User: The target is a DUF3168 domain-containing protein from Mycobacteriales.

Target sequence: MARSVVAAARAVAVSGLPGVPVSQRVTSAPPRFVRISRAGGPRDRYIDRALILVECYASTAAGAPDGPQAEADATALLDAFEVAASGGPWAGLWVSDWEPGGLVDYENPQYPKHSRFQFTGTLFVLRI

Starting minibinder sequence: NSLIEQLSPKELEEKKGLVEHIEKKMKKAKKQGDEAKVEHLKKQFKAVTKKNPAIYEVYLEMQQ

The two are predicted to dock like this:
Amino acid sequence: MARSVVAAARAVAVSGLPGVPVSQRVTSAPPRFVRISRAGGPRDRYIDRALILVECYASTAAGAPDGPQAEADATALLDAFEVAASGGPWAGLWVSDWEPGGLVDYENPQYPKHSRFQFTGTLFVLRI
Amino acid sequence: NSLIEQLSPKELEEKKGLVEHIEKKMKKAKKQGDEAKVEHLKKQFKAVTKKNPAIYEVYLEMQQ
């Protein structure tokens, strides 16, 4: 059985931004979406200390970058991850802690109609 | 403590690491007054030790 830390992170993000698409791969780039990926982190038999990258994209109804919305979405997700270890399991996995990294306003030239706010953090997941 | 005696050094280190991780996060949650997180961590430890009884024996040895 493949149990993915990114799937757990996705479940946390869905809880923090209901109705906003959250995925590892972006296929359509709707006005608001979230990409979650694993940027690294060590793992042993019992603990995955996964470095997670969360990218929040937003555009206005007119198709222009929406910095305020992207920032609001990233902030909401940071809040959701802060309480992840007080809930769960997430996608069948126990989350024992979250250690946030920095929040960055960081343009992605591949999505010129969106603003992107992103953050990293370590999601601590028990592999039981 | 027959379960501990069957562990390789690597297995023992990994089990100690898990116990230390949970205890560290428990202490942090208690310091923050986060009762929900403390209770959740207790549930996690119970689940882990039920699946891996040798981990509970390692925990007991570490309390000495």
């Amino acid at each position: 059985m493949a149990r993915s830390v990114v799937a757990a992170a996705r479940a946390v993000a869905v809880s923090g931004l209901p109705g906003v698409p959250v995925s590892q791969r972006v296929t359509s780039a709707p006005p608001r979406f979230v990409r979650i990926s694993r940027a690294g982190g060590p793992r042993d038999r019992y603990i995955d200390r996964a470095l997670i990258l969360v990218e929040c994209y937003a555009s206005t109804a007119a198709g222009a970058p929406d910095g305020p919305q992207a920032e609001a979405d990233a902030t909401a997700l940071l809040d959701a991850f802060e309480v992840a270890a007080s809930g769960g399991p997430w996608a069948g996995l126990w989350v024992s802690d979250w250690e946030p990294g920095g929040l960055v306003d960081y343009e992605n030239p591949q999505y010129p109609k969106h603003s992107r706010f992103q953050f990293t953090g370590t999601l601590f997941v028990l592999r039981i | 403590n027959s379960l501990i005696e069957q562990l390789s050094p690597k297995e023992l280190e990994e089990k100690k690491g898990l116990v230390e991780h949970i205890e560290k996060k428990m202490k942090k949650a208690k310091k923050q007054g986060d009762e929900a997180k403390v209770e959740h961590l207790k549930k996690q430890f119970k689940a882990v030790t039920k699946k891996n009884p040798a981990i509970y024996e390692v925990y007991l040895e570490m309390q000495q």

Advisor: Every structure and binding outcome here is computed, not measured.

User: Are the binder substitutions K15L, L18I and D34H favourable for binding?

Advisor: No, they are predicted to be strongly unfavourable, so the starting design stays. Originally, K15 hydrogen-bonds to target Y46, L18 rests against target Y46 and I47, and loop residue D34 grazes target S86. The candidate cannot be placed reliably, so no new contacts explain the loss.

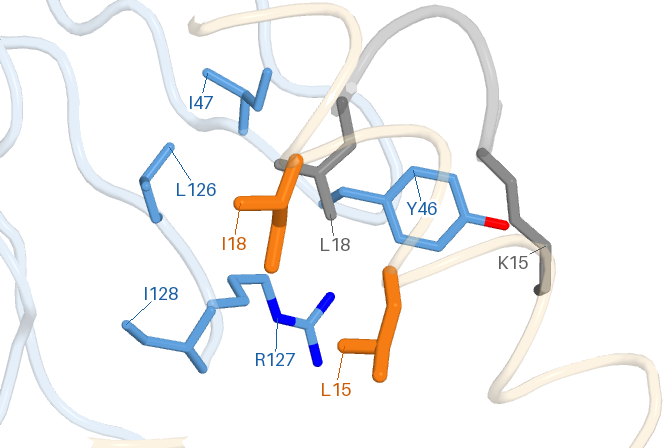
L18I and K15L near target Y46 and I47, with old side chains gray, new ones orange and target residues blue. Dashes in these pictures mark polar contacts in a single prediction; the text follows the consensus of the predictions, so the two can differ.

User: Does the K25L candidate bind more tightly than the start?

Advisor: Yes, it is predicted to bind more tightly and becomes the best design so far. In helix 1, lysine's salt bridges to target D97 and E99 give way to leucine packing against S96 and D97. Nonpolar packing may suit this spot, though the binder also shifts position.

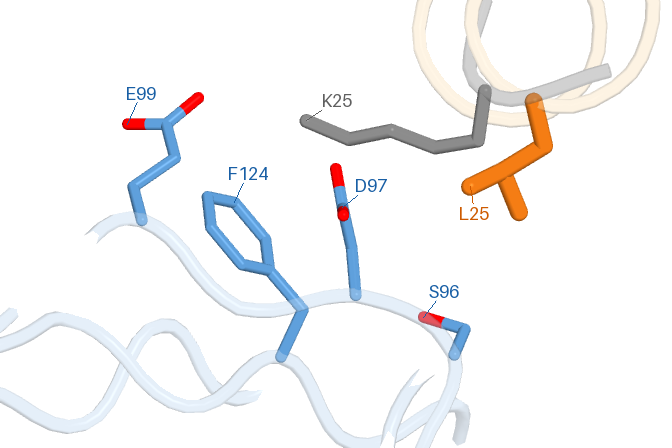
K25L beside target S96, D97 and E99.

User: Is adding K37R and H40N likely to gain or lose affinity?

Advisor: A gain is predicted, and both carry forward. In helix 2, K37 hydrogen-bonds to the target backbone at A85 and S86; arginine packs there instead, reaching the S96 backbone and pairing with D97. Where H40 only brushes target W94, asparagine packs against it and bonds to the A85 and G87 backbone. Either substitution could drive the gain.

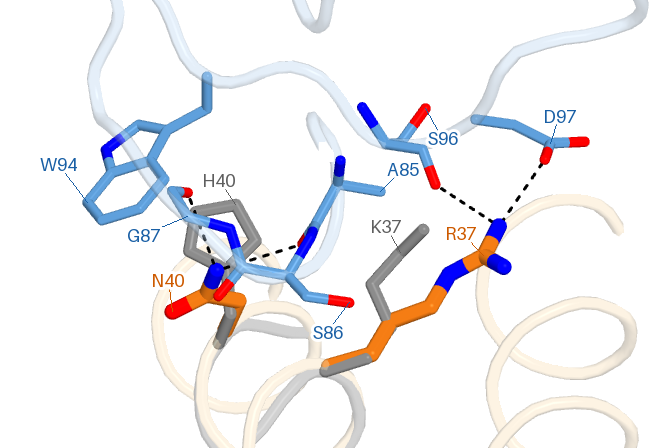
K37R and H40N near target A85, G87, W94 and D97, with the old binder overlaid on the new pose.

User: Are E14D, D34I and K43E favourable?

Advisor: They are predicted to be neutral and are not kept. D14 adds target R45 to its Y46 contact, and E43 settles against target W94, but I34 loses a hydrogen bond to target S86. These effects may cancel.

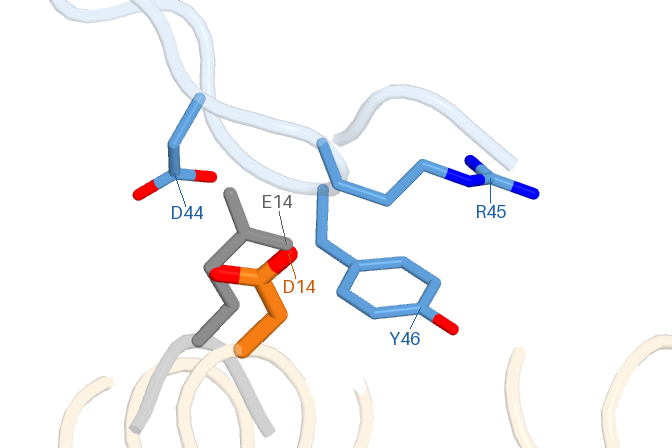
E14D beside target D44, R45 and Y46.

User: Does E14D with I22L and V48A tighten binding?

Advisor: Yes, predicted binding is tighter, making this the best design so far. D14 again reaches target R45, while L22 and A48 turn glancing contacts into packing against target L126 and I128, respectively. A better hydrophobic fit is plausible, but no substitution is isolated.

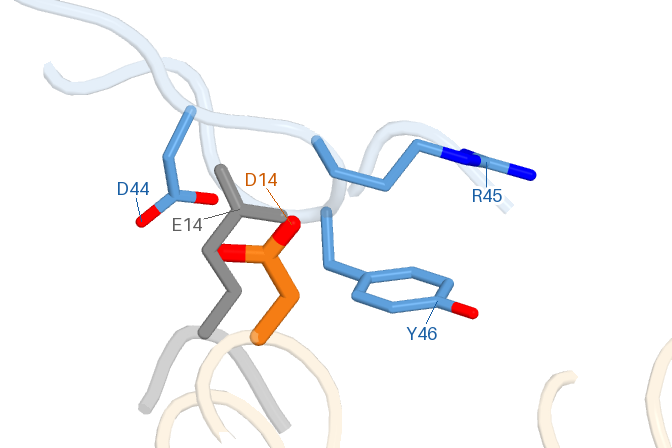
E14D with target R45 and Y46.

User: Would H21V, A47W and A48Y gain or lose affinity?

Advisor: A large loss is expected. H21, in helix 1, lies against target I47 and F124 and hydrogen-bonds to S96; valine keeps only I47. In helix 2, W47 gains packing against target W94 and I128, while Y48 trades target I128 for the R127 backbone. Lost histidine contacts or added bulk could be responsible.

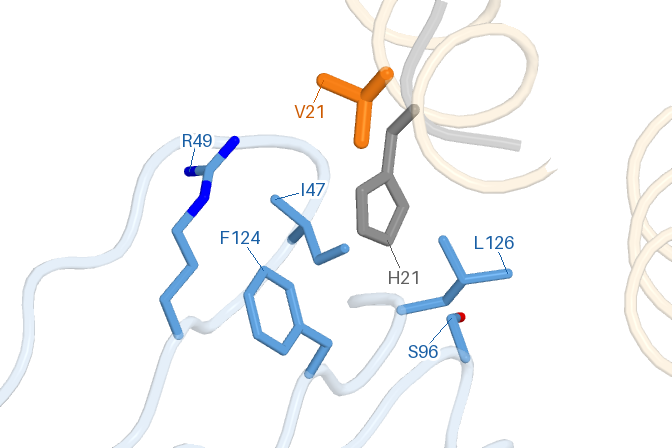
H21V among target I47, S96 and F124.

User: Is combining K15F, D34Y and N52F favourable?

Advisor: No, the prediction is highly unfavourable. K15 and loop residue N52 both hydrogen-bond to target Y46. The phenylalanines touch that ring but cannot supply those bonds, which may explain the drop. Y34 loses a faint contact with target S86.

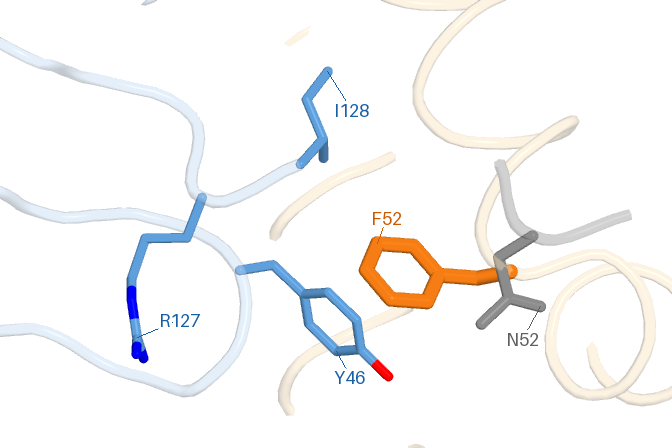
N52F near target Y46 and I128.

User: Do K15Y, N40Y and Q44V bind more tightly than the best design so far?

Advisor: No, modelled binding is much weaker. Y15 still bonds to target Y46, and Y40 still finds target backbone partners. V44, however, keeps only target W94, losing glutamine's contacts with S96, L126 and the V95 backbone. That shorter reach is one possible cause.

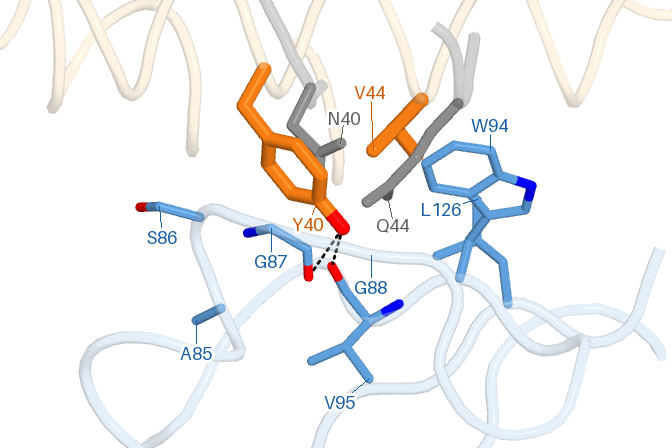
N40Y and Q44V near target G87, W94, V95 and L126.

User: Is K15Y with R37K likely to gain or lose affinity?

Advisor: It is predicted to lose affinity. Y15 preserves the bond to target Y46, but binder I55 loses its contact with that ring. K37 exchanges a backbone bond at target E82 for a salt bridge with D97. This candidate alone cannot separate the two effects.

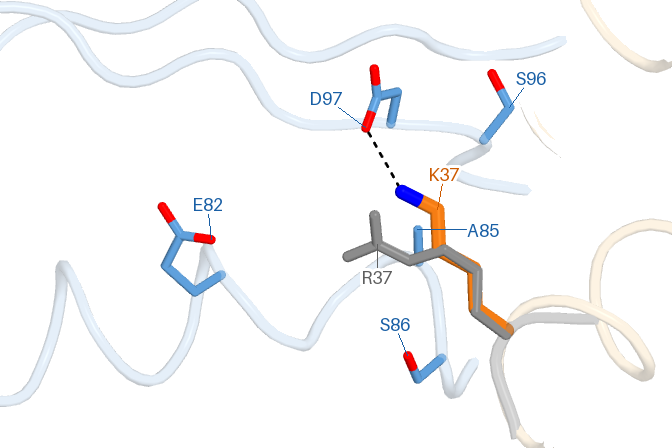
R37K near target E82, A85, S86 and D97.

User: Is H21R a favourable substitution?

Advisor: No, it is predicted to be very unfavourable, with no dependable bound arrangement. The longer, charged arginine probably fits poorly where histidine meets target I47, F124 and S96.

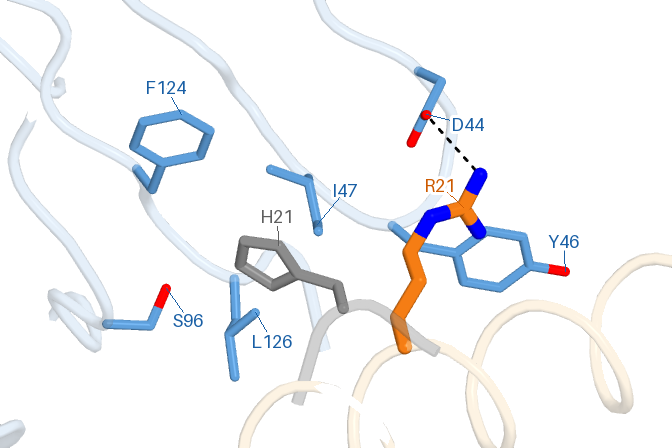
H21R with target I47, S96 and F124.

User: Does D34N tighten binding?

Advisor: No, predicted binding is essentially unchanged, so D34 stays. Both side chains only skim target S86, suggesting that this loop's negative charge matters little.

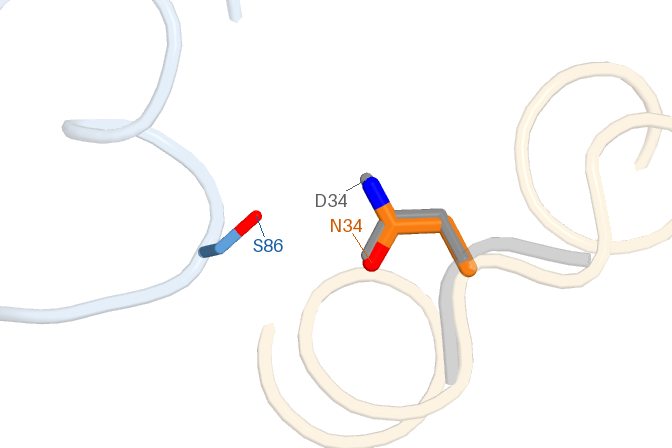
D34N beside target S86.

User: Would M26R and A36K gain or lose affinity?

Advisor: Probably neither; computed affinity holds, and the pair is not kept. Binder position 26 has no lasting target contact with either side chain, and position 36 stays at the fringe of target S86.

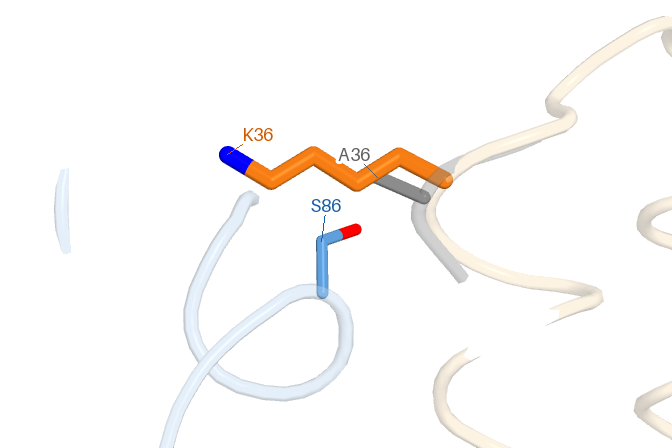
A36K beside target S86.

User: Are R37M and N52F favourable?

Advisor: No, they are predicted to be markedly unfavourable. M37 loses arginine's backbone bond at target E82 and its packing against A85 and S86. F52 lies against target R45 and Y46 without asparagine's hydrogen bond, and the binder shifts. Either lost polar group may matter.

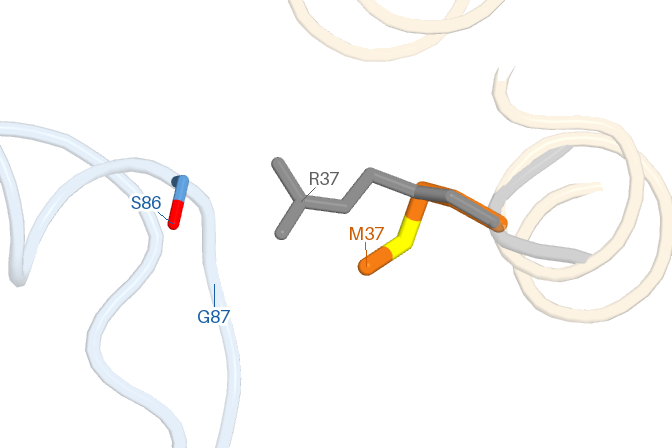
R37M near target S86 and G87, with the old binder overlaid on the new pose.

User: Does A36K with R37K bind more tightly?

Advisor: No, modelled binding is about the same, and neither is adopted. K36 only grazes target S86. K37 keeps the packing against target A85 and S86 and again swaps E82 for D97. Lysine seems tolerable here, pointing to K15Y as the likelier cause of the earlier loss with R37K.

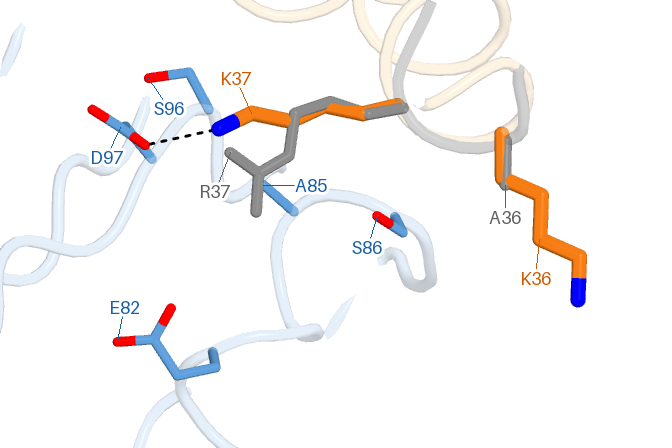
R37K and A36K near target E82, A85, S86 and D97.

User: Are L25K and Q44Y likely to gain or lose affinity?

Advisor: Affinity is expected to hold, so the best design so far stays. K25 regains salt bridges to target D97 and E99. Y44 keeps target W94 and L126, adds I128, and moves its backbone bond from V95 to R127. Since K25L helps on its own earlier, tyrosine may be offsetting the reversal.

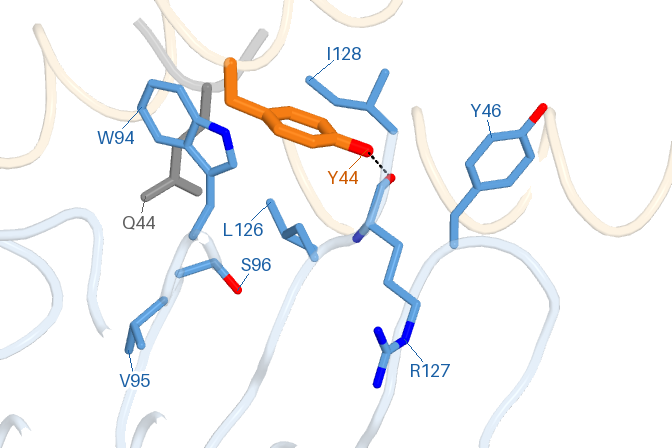
Q44Y among target W94, V95, L126, R127 and I128.

User: Is G17Y favourable?

Advisor: It is predicted to be neutral and is left out. Glycine in helix 1 scarcely reaches target I47, whereas tyrosine rests against D44 and I47. The contacts do not explain why this brings no benefit.

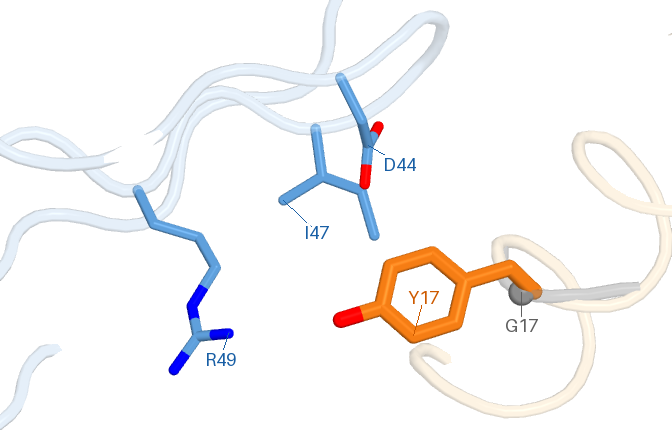
G17Y near target D44, I47 and R49.

User: Does R37V tighten binding?

Advisor: No, predicted binding is far weaker. Valine loses the bond to target E82 and the packing against A85, retaining only a light touch on S86 as the binder shifts. This lone substitution suggests that position 37 needs a long, positively charged side chain.

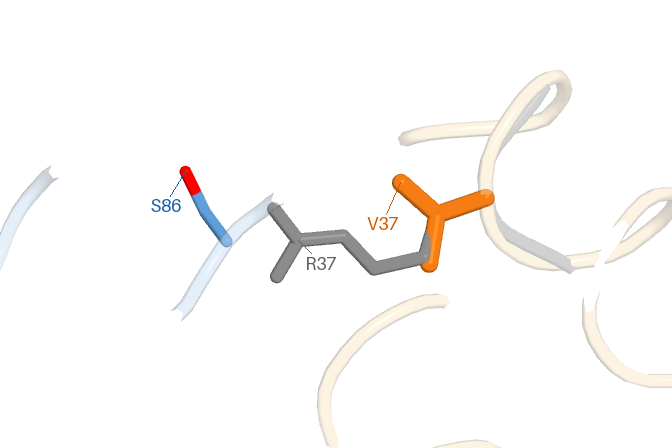
R37V near target S86, with the old binder overlaid on the new pose.

User: Would H21V with A48W gain or lose affinity?

Advisor: A large loss is predicted. V21 again gives up target F124 and S96. W48 extends beyond target I128 to L126 and Y46, while binder D14 and K15 lose their packing against that tyrosine. Crowding may compound the loss of histidine.

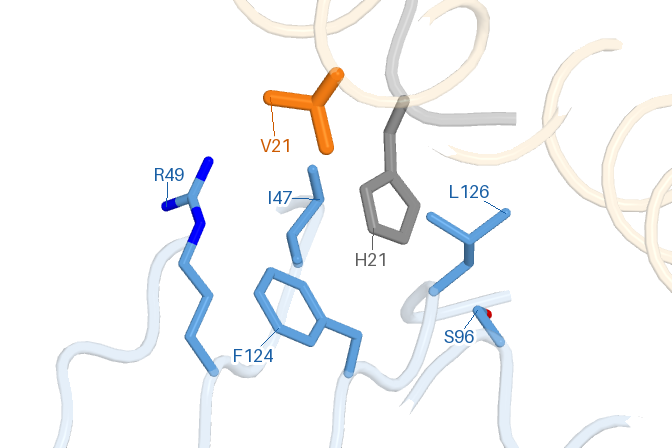
H21V beside target I47, S96 and F124.

User: Which design is best overall, and what does this target want?

Advisor: The best carries E14D, I22L, K25L, K37R, H40N and V48A. It is predicted to bind far better than the start, with a confidently modelled interface.

Final sequence: NSLIEQLSPKELEDKKGLVEHLEKLMKKAKKQGDEARVENLKKQFKAATKKNPAIYEVYLEMQQ

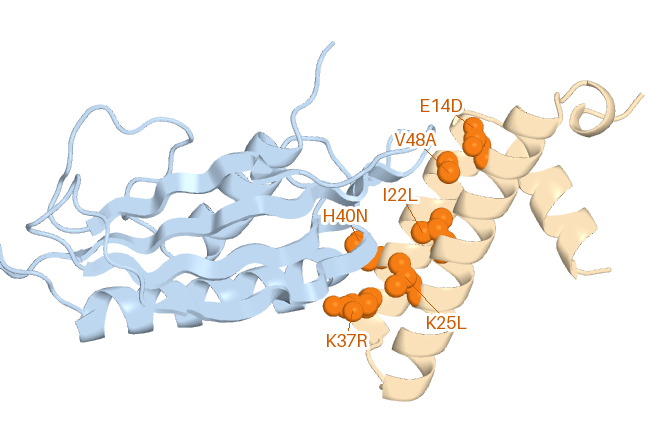
The final complex, with the target pale blue, the binder pale orange and side chains that differ from the start as orange spheres.

In binder helix 1, the predictions favour histidine at 21 against target I47, F124 and S96, and leucine at 25 over target S96 and D97. Around target Y46, they favour the binder's hydrogen-bonding K15 and N52. In helix 2, they favour arginine, or apparently lysine, at 37 beside target A85 and S86, and side chains at 40 and 44 that can both meet target W94 and bond to its chain's backbone. Binder L22 and A48 cover hydrophobic target L126 and I128, though their support comes only from combined substitutions.

The predictions argue most directly against arginine at 21 and valine at 37. Combined substitutions also caution against valine at 21 or 44, methionine at 37, and aromatic residues at 15, 48 or 52.